Antibody Fv designs against an Xre family antitoxin from Parvimonas

The target was the antitoxin component of a Parvimonas toxin-antitoxin system, Xre family, or possibly one domain of it: MEIMKIKYDYSKLRGLIIEKFKSLDNFADVLPMGRTTLNNKLQSYNYFTQIEIETICEILQIAKEDRNAIFFTRE

The starting Fv, numbered sequentially along each chain, with H: marking heavy and L: light residues and target residues left unprefixed, was: VH: EVKLQESGPGLVAPSQSLSITCTVSGFPLSDYIINWVRQPPGKGLEWLGMIITEEVAIYNSALKSRLSISKDNSKSQVFLKMNSLQTDDTARYYCARNKKIRGQFMILYWGQGTSVTVSS VL: DIELTQSPASLAVSLGQRATISCRASKSLVYDDENLLFWYQQKPGQPPKLLIYLASNRESGVPDRFWGSGSGTDFTLNIHPVEEEDAATYYCQHTLGVRYTFGAGTKLEIK

Folding the sequences together gives this model.
Amino acid sequence: MEIMKIKYDYSKLRGLIIEKFKSLDNFADVLPMGRTTLNNKLQSYNYFTQIEIETICEILQIAKEDRNAIFFTRE
Amino acid sequence: EVKLQESGPGLVAPSQSLSITCTVSGFPLSDYIINWVRQPPGKGLEWLGMIITEEVAIYNSALKSRLSISKDNSKSQVFLKMNSLQTDDTARYYCARNKKIRGQFMILYWGQGTSVTVSS
Amino acid sequence: DIELTQSPASLAVSLGQRATISCRASKSLVYDDENLLFWYQQKPGQPPKLLIYLASNRESGVPDRFWGSGSGTDFTLNIHPVEEEDAATYYCQHTLGVRYTFGAGTKLEIK
């Protein structure tokens, strides 16, 4: 399966996840998605939806002004 | 067996603070989301918020300024604090645990609730 | 925030007849091809009990005379045939996003 046409750099998001949840598995446990689905989105095999971004921002306490750096930084 | 039990003060004077403890057993608290829900006498259910980690809670938008939800995973306890109580905060207060089904959350396991009356 | 509007606020139904309870959401409750809508039964002095999950699936131990239907913004709980133990208040609830909402409830009485 091919990566989506635009690939995003999620290094900051991964850092926040590890800081607050210690692992991607722990973070996935509190999301309405599985670990494989989360990983595929983090590798740009799929994009996050708007509701998913809003949910993640609430859970990780991401300020509105930080959303572009976290979710929309192109490689 | 999944169990949740609320413990609270019963009677509280107006303008004071409410503190309720939810003690859980049958599951590791660190792995699950716990909700708080209240119900005034003769009225409907109102979701107050949920606690996700020891550092992260989400609150009902209308009550956020007065609510604090926390937990201690090692003690299997979840705490609700509400400030500036008024008589319309009189209700039965429940804690309830989520379950994940087909990738989505639902509230499945409920405590019996604890009655709180706000009166002078 | 998402509002859930239940109707009617109360109804009285004869034994053996059909009760129909409506829940309307202020926006679509669809996420990942699921409708994130739930139905609870509450009898006096008891906590709520889950009846229907993801709009149309019965929870374990719930009789098949209860069934849910609908999608998007319009949902229905049906009880047929109505029995005496069904006298209760019924709530819809959603889990879309991080802030959940309950409907105001529908009280079912047996006449």

All structures and effects on binding described here came from computational prediction, and none was measured.

The first design changed H:Phe105 to Asp and L:Arg99 to Pro. The phenylalanine, in CDR-H3, had rested on Val30, Leu31 and Pro32, and the arginine, in CDR-L3, had formed a salt bridge with Glu58. Predicted affinity decreased sharply, so the starting Fv remained the incumbent, the best design so far. The variant could not be placed reliably on the target. Losing hydrophobic cover and a charge pair together may have been too much, and proline could also have distorted its loop.

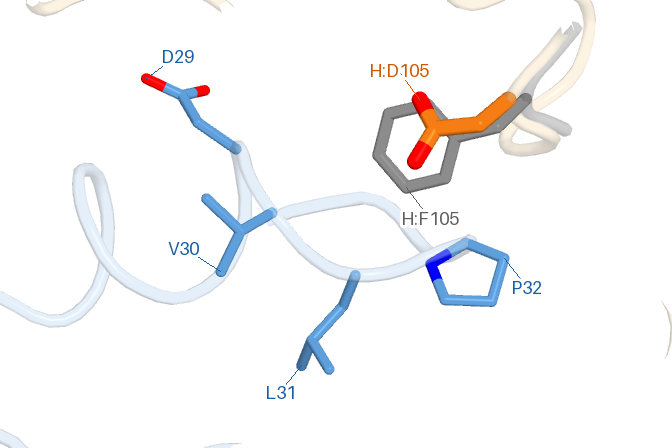
H:Phe105 to Asp, overlaid on the incumbent's pose, with the old side chain gray, the new one orange and target residues Asp29 to Pro32 blue. Dashes in these pictures mark polar contacts in a single prediction; the description keeps to bonds found in a majority of the models.

Next came H:Ile52 to Arg with L:Val98 to Tyr. The CDR-H2 isoleucine had sat against Phe21, Val30 and Ile59, while the CDR-L3 valine had touched Thr55 and Glu58. The pair was expected to reduce affinity greatly and was dropped. No trustworthy binding geometry emerged. A charged group among hydrophobic residues, or a large ring in a space fitted to valine, could each have been responsible.

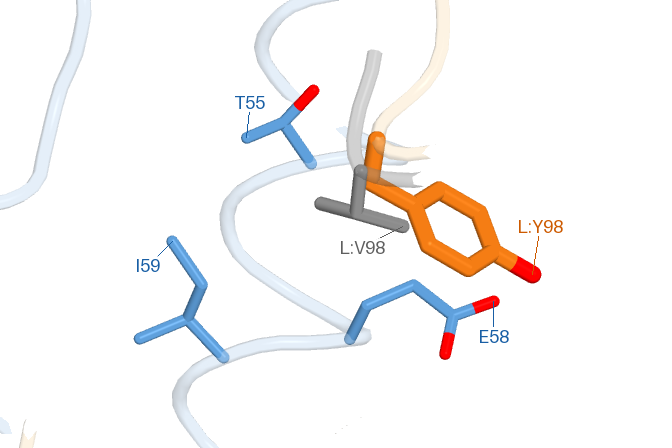
L:Val98 to Tyr, superimposed on the incumbent's pose near Thr55, Glu58 and Ile59.

The same positions then received H:Ile52 to Met and L:Val98 to Gln, replacing the side chains that lay on the Phe21 patch and on Thr55 and Glu58. Predicted affinity was essentially unchanged, and the incumbent stayed. Methionine kept all the isoleucine's partners. Glutamine retained Thr55 and exchanged Glu58 for a hydrogen bond to the Val30 backbone. Nearby, H:Thr53 moved from Phe21 to Val30, and H:Glu54 met Phe21. Flexible, uncharged replacements apparently fitted here without adding anything overall.

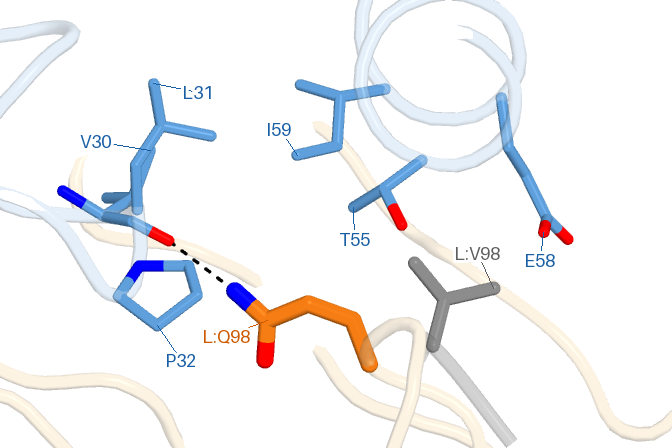
L:Val98 to Gln among Val30, Pro32, Thr55 and Glu58.

Another design combined H:Phe105 to Met with L:Tyr31 to Ile. The phenylalanine had covered Val30 through Pro32. The CDR-L1 tyrosine had lain against Pro32, Ile51 and Glu52 and hydrogen-bonded to Glu52. These edits were expected to reduce affinity and were not kept. Methionine held Val30 and Pro32 but lost Leu31, and isoleucine only grazed Ile51. H:Val56 reached Gln61 and H:Gly103 made a backbone hydrogen bond with Met33, but L:Asp32 came close to the like-charged Glu52. Trading the tyrosine's hydrogen bond for repulsion plausibly contributed to the loss.

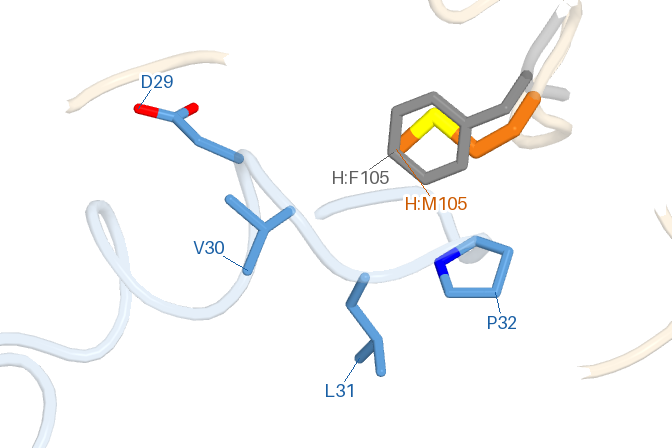
H:Phe105 to Met beside Val30, Leu31 and Pro32.

H:Phe105 to Asp returned, now with L:Gly97 to Arg. Whereas the phenylalanine had covered the Val30 stretch, the CDR-L3 glycine had only brushed Ile51 and Thr55. Predicted affinity held about level, and the incumbent was retained. Aspartate scarcely reached Val30, H:Ile33 left that residue, and H:Lys100 lost its hydrogen bonds to the Ala28 and Met33 backbones. However, the arginine formed a salt bridge with the target's Glu54, and CDR-H2 gained contacts with Lys20, Ile59 and Gln61. These gains may have offset the losses, so Asp at H:105 did not by itself explain the first design's result.

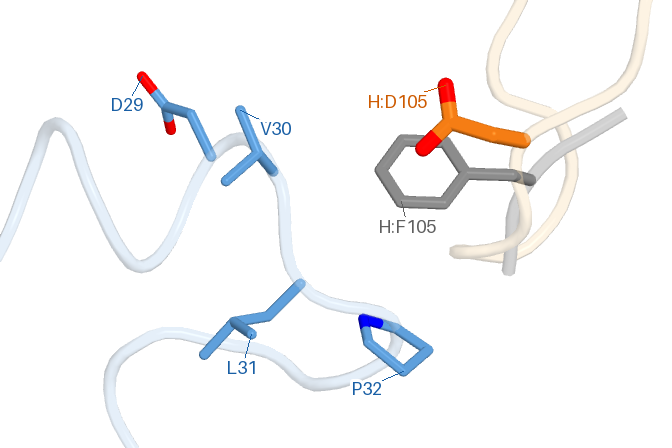
H:Phe105 to Asp with Asp29, Val30, Leu31 and Pro32.

The following design made H:Ile58 to Leu, where the CDR-H2 isoleucine had touched Glu58, and H:Phe105 to Leu, over Val30 to Pro32. Predicted affinity decreased, and both were discarded. H:Leu58 kept its partner and L:Tyr31 added a hydrogen bond to the Pro32 backbone, but H:Leu105 made only glancing contact with Val30 and Leu31. The likelier cost was that leucine, though hydrophobic, covered less surface than the ring.

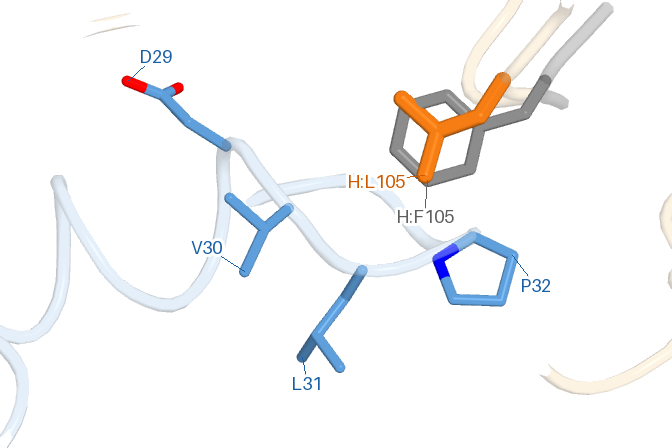
H:Phe105 to Leu next to Val30, Leu31 and Pro32.

CDR-H2 then took H:Ile52 to Leu and H:Glu54 to Phe. The isoleucine had contacted Phe21, Val30 and Ile59, and the glutamate had lacked a stable partner. This combination was expected to enhance affinity and became the incumbent. Leucine kept Val30 and Ile59, while the new ring lay against Phe21, Lys22 and Asn26. H:Thr53 shifted from Phe21 to Val30, and L:Tyr31 gained a hydrogen bond to the Pro32 backbone, although H:Ile33 lost Val30 and H:Phe105 lost Pro32. Replacing an idle charge with a ring able to bury Phe21 and the aliphatic stem of Lys22 probably supplied much of the benefit.

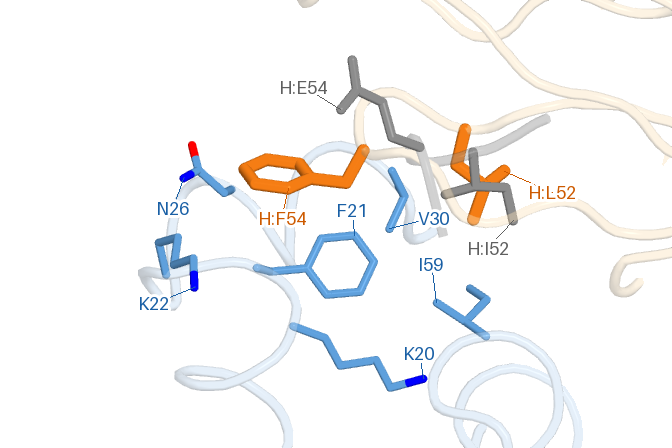
H:Ile52 to Leu and H:Glu54 to Phe with Phe21, Lys22, Asn26, Val30 and Ile59.

On this background, H:Phe54 to Leu and L:Tyr31 to Ile removed the ring on Phe21, Lys22 and Asn26 and the ring on Pro32, Ile51 and Glu52. A large decrease in predicted affinity followed, and the incumbent stood. The binder settled in a different pose, with H:Leu54 on the target's Glu54 and L:Ile31 faintly touching Glu19 and Lys20. H:Leu52 left Val30, and H:Ile58 left Glu58. The rings may together have fixed the Fv's orientation.

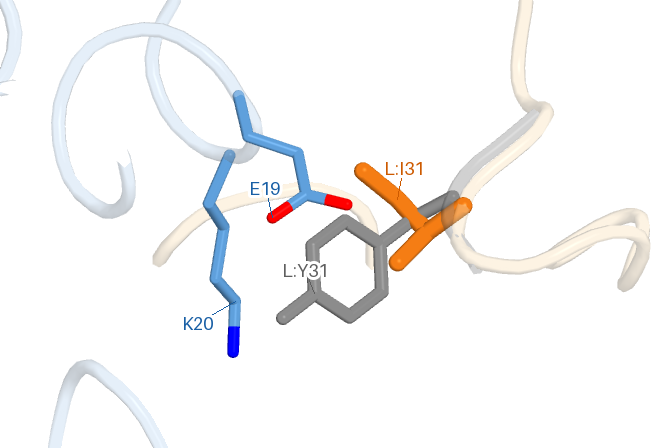
L:Tyr31 to Ile near Glu19 and Lys20, with the incumbent overlaid on the variant's pose.

H:Ser30 to Ala was then paired with H:Phe54 to Gly. The CDR-H1 serine had made no lasting contact, unlike the phenylalanine on Phe21, Lys22 and Asn26. Predicted affinity decreased, and neither edit was kept. Alanine likewise stayed clear of the target, and glycine retained only a trace of contact with Phe21. The missing ring was the most likely cause.

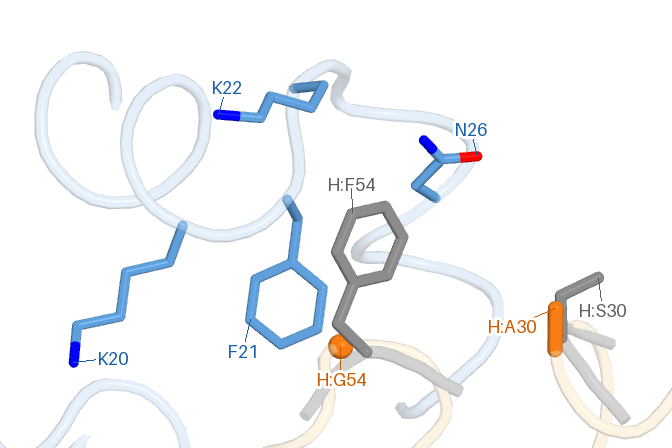
H:Phe54 to Gly and H:Ser30 to Ala, shown with Phe21, Lys22 and Asn26.

The next edits were H:Asp31 to Lys, at a CDR-H1 position with no regular partner, and L:Arg99 to His, at the salt bridge to Glu58. No appreciable change in affinity was predicted, so the incumbent remained. Lysine found no partner either, and histidine hardly reached Glu58. Either the salt bridge was worth little, as exposed ones often are, or the heavy-chain charge reversal compensated for it.

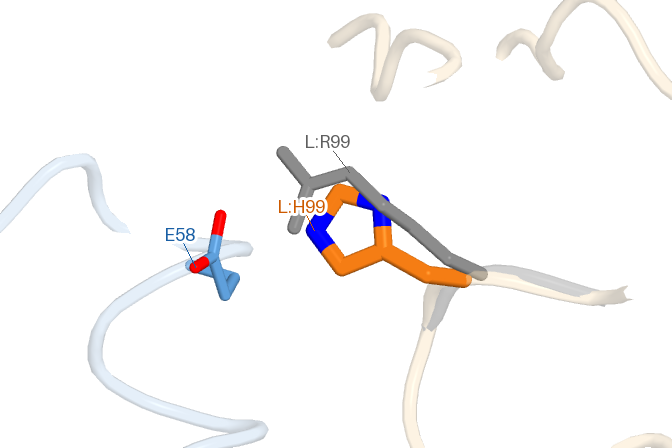
L:Arg99 to His opposite Glu58.

A light-chain design made L:Tyr31 to Leu and L:Val98 to Thr. The tyrosine had touched Ile51 and both packed against and hydrogen-bonded to Pro32 and Glu52. The valine had by now been resting on Thr55, Glu58 and Ile59. The edits were expected to reduce affinity severely and were rejected. The predicted placement was too uncertain to assign contacts. Leucine could not supply the tyrosine's side-chain hydrogen bonds, and threonine made a packing site more polar, so either may have mattered.

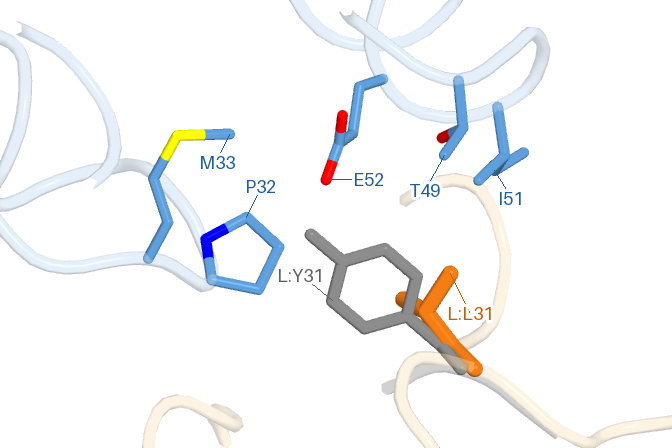
L:Tyr31 to Leu, mapped onto the incumbent's pose beside Pro32, Ile51 and Glu52.

H:Phe105 to Tyr was tested with L:Val98 to Leu. The phenylalanine had touched Val30 and Leu31, and the valine Thr55, Glu58 and Ile59. Predicted affinity decreased steeply, leaving the incumbent in place. Tyrosine kept Val30 and hydrogen-bonded to the Asp29 backbone, but lost Leu31. Leucine held only Thr55, and H:Lys100 lost its bond to Ala28. The slightly larger side chains may have disturbed a close fit that the new hydrogen bond could not repay.

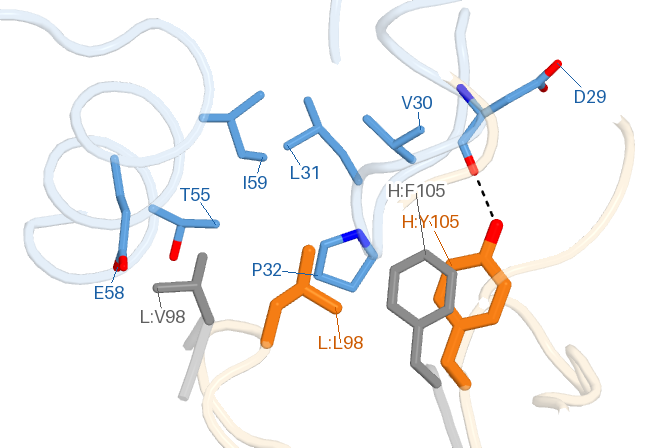
H:Phe105 to Tyr and L:Val98 to Leu with Asp29 to Pro32, Thr55, Glu58 and Ile59.

L:Val98 to Leu appeared again, alongside L:Leu96 to Pro. The valine had lain on Thr55, Glu58 and Ile59, and L:Leu96 had just skimmed Ile51. This design was expected to reduce affinity and was set aside. Proline made no consistent contact, and L:Leu98 touched Pro32, Thr55 and Ile59. CDR-H3 gained backbone hydrogen bonds and packing around Pro32 and Met33, but L:Tyr31 lost its hold on Pro32 and H:Phe54 lost Asn26. A reshaped CDR-L3 may have unseated these rings.

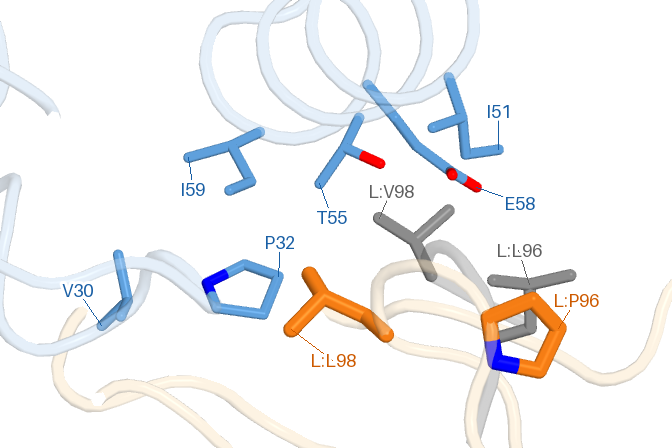
L:Val98 to Leu and L:Leu96 to Pro near Pro32, Ile51, Thr55 and Ile59.

L:Leu96 to Pro was also combined with H:Gly103 to Asn. The leucine had skimmed Ile51, and the CDR-H3 glycine had lightly touched Leu31, Pro32 and Met33. Predicted affinity decreased, and the incumbent survived. Asparagine settled against Met33, H:Ile33 regained Val30 and proline stayed marginally on Ile51, but L:Val98 lost Thr55 and Glu58. Proline's backbone constraint plausibly pulled its neighbour away.

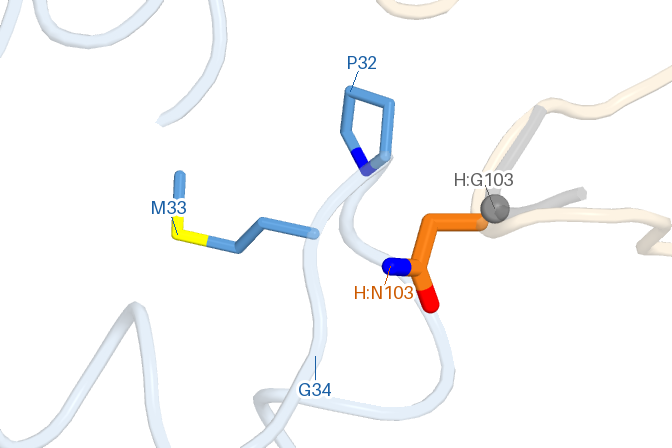
H:Gly103 to Asn with Pro32, Met33 and Gly34.

H:Gly103 to Asn was then joined to H:Asp31 to Lys. The glycine had lightly touched Leu31 through Met33, and the aspartate had no steady contact. Predicted affinity increased, and this design became the incumbent. Asparagine again lay against Met33, this time with L:Val98 on Thr55 and Glu58, which pointed to proline as the preceding design's liability. Lysine remained off the target, so contacts did not explain any contribution from it. It may have favored the acidic binding surface at a distance, but neither edit was tested alone.

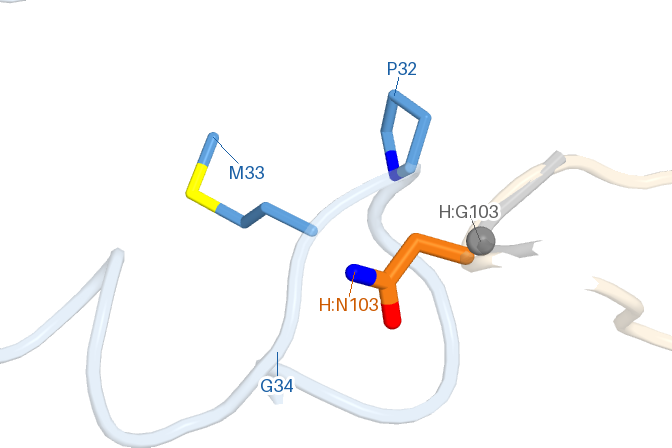
H:Gly103 to Asn beside Pro32, Met33 and Gly34.

That design was the best overall, carrying H:Asp31 to Lys, H:Ile52 to Leu, H:Glu54 to Phe and H:Gly103 to Asn. Its interface was confidently modelled, and its predicted affinity was far above that of the starting Fv. Its sequence was: VH: EVKLQESGPGLVAPSQSLSITCTVSGFPLSKYIINWVRQPPGKGLEWLGMILTFEVAIYNSALKSRLSISKDNSKSQVFLKMNSLQTDDTARYYCARNKKIRNQFMILYWGQGTSVTVSS VL: DIELTQSPASLAVSLGQRATISCRASKSLVYDDENLLFWYQQKPGQPPKLLIYLASNRESGVPDRFWGSGSGTDFTLNIHPVEEEDAATYYCQHTLGVRYTFGAGTKLEIK

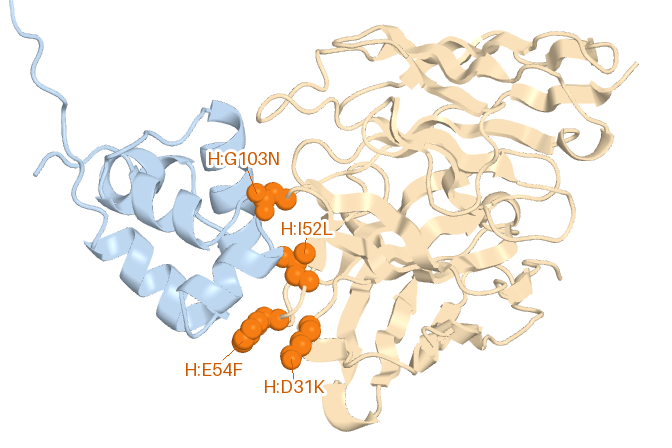
The final complex, with the target pale blue, the binder pale orange and side chains that differ from the start as orange spheres.

The predictions favored hydrophobic cover around Phe21 and Val30, with Phe at H:54, an uncharged, nonpolar residue such as Leu at H:52, and Phe at H:105. Along the adjoining stretch, the preferred design used H:Lys100 to hydrogen-bond to the backbones of Ala28, Leu31 and Met33, and H:Asn103 to pack against Met33. L:Tyr31 supplied both a ring and a hydroxyl between Pro32 and Glu52, and every design lacking it lost predicted affinity. The helix bearing Thr55 and Glu58 suited a compact Val at L:98, with H:Ile58 and L:Arg99 also on Glu58, although that salt bridge appeared replaceable. The predictions disfavored designs with a smaller residue at H:54, an aliphatic one at L:31, Arg at H:52, Leu, Met or Tyr at H:105, Leu, Thr or Tyr at L:98, or proline at L:96 or L:99. Because every edit came with a partner, these preferences remained inferences from pairs.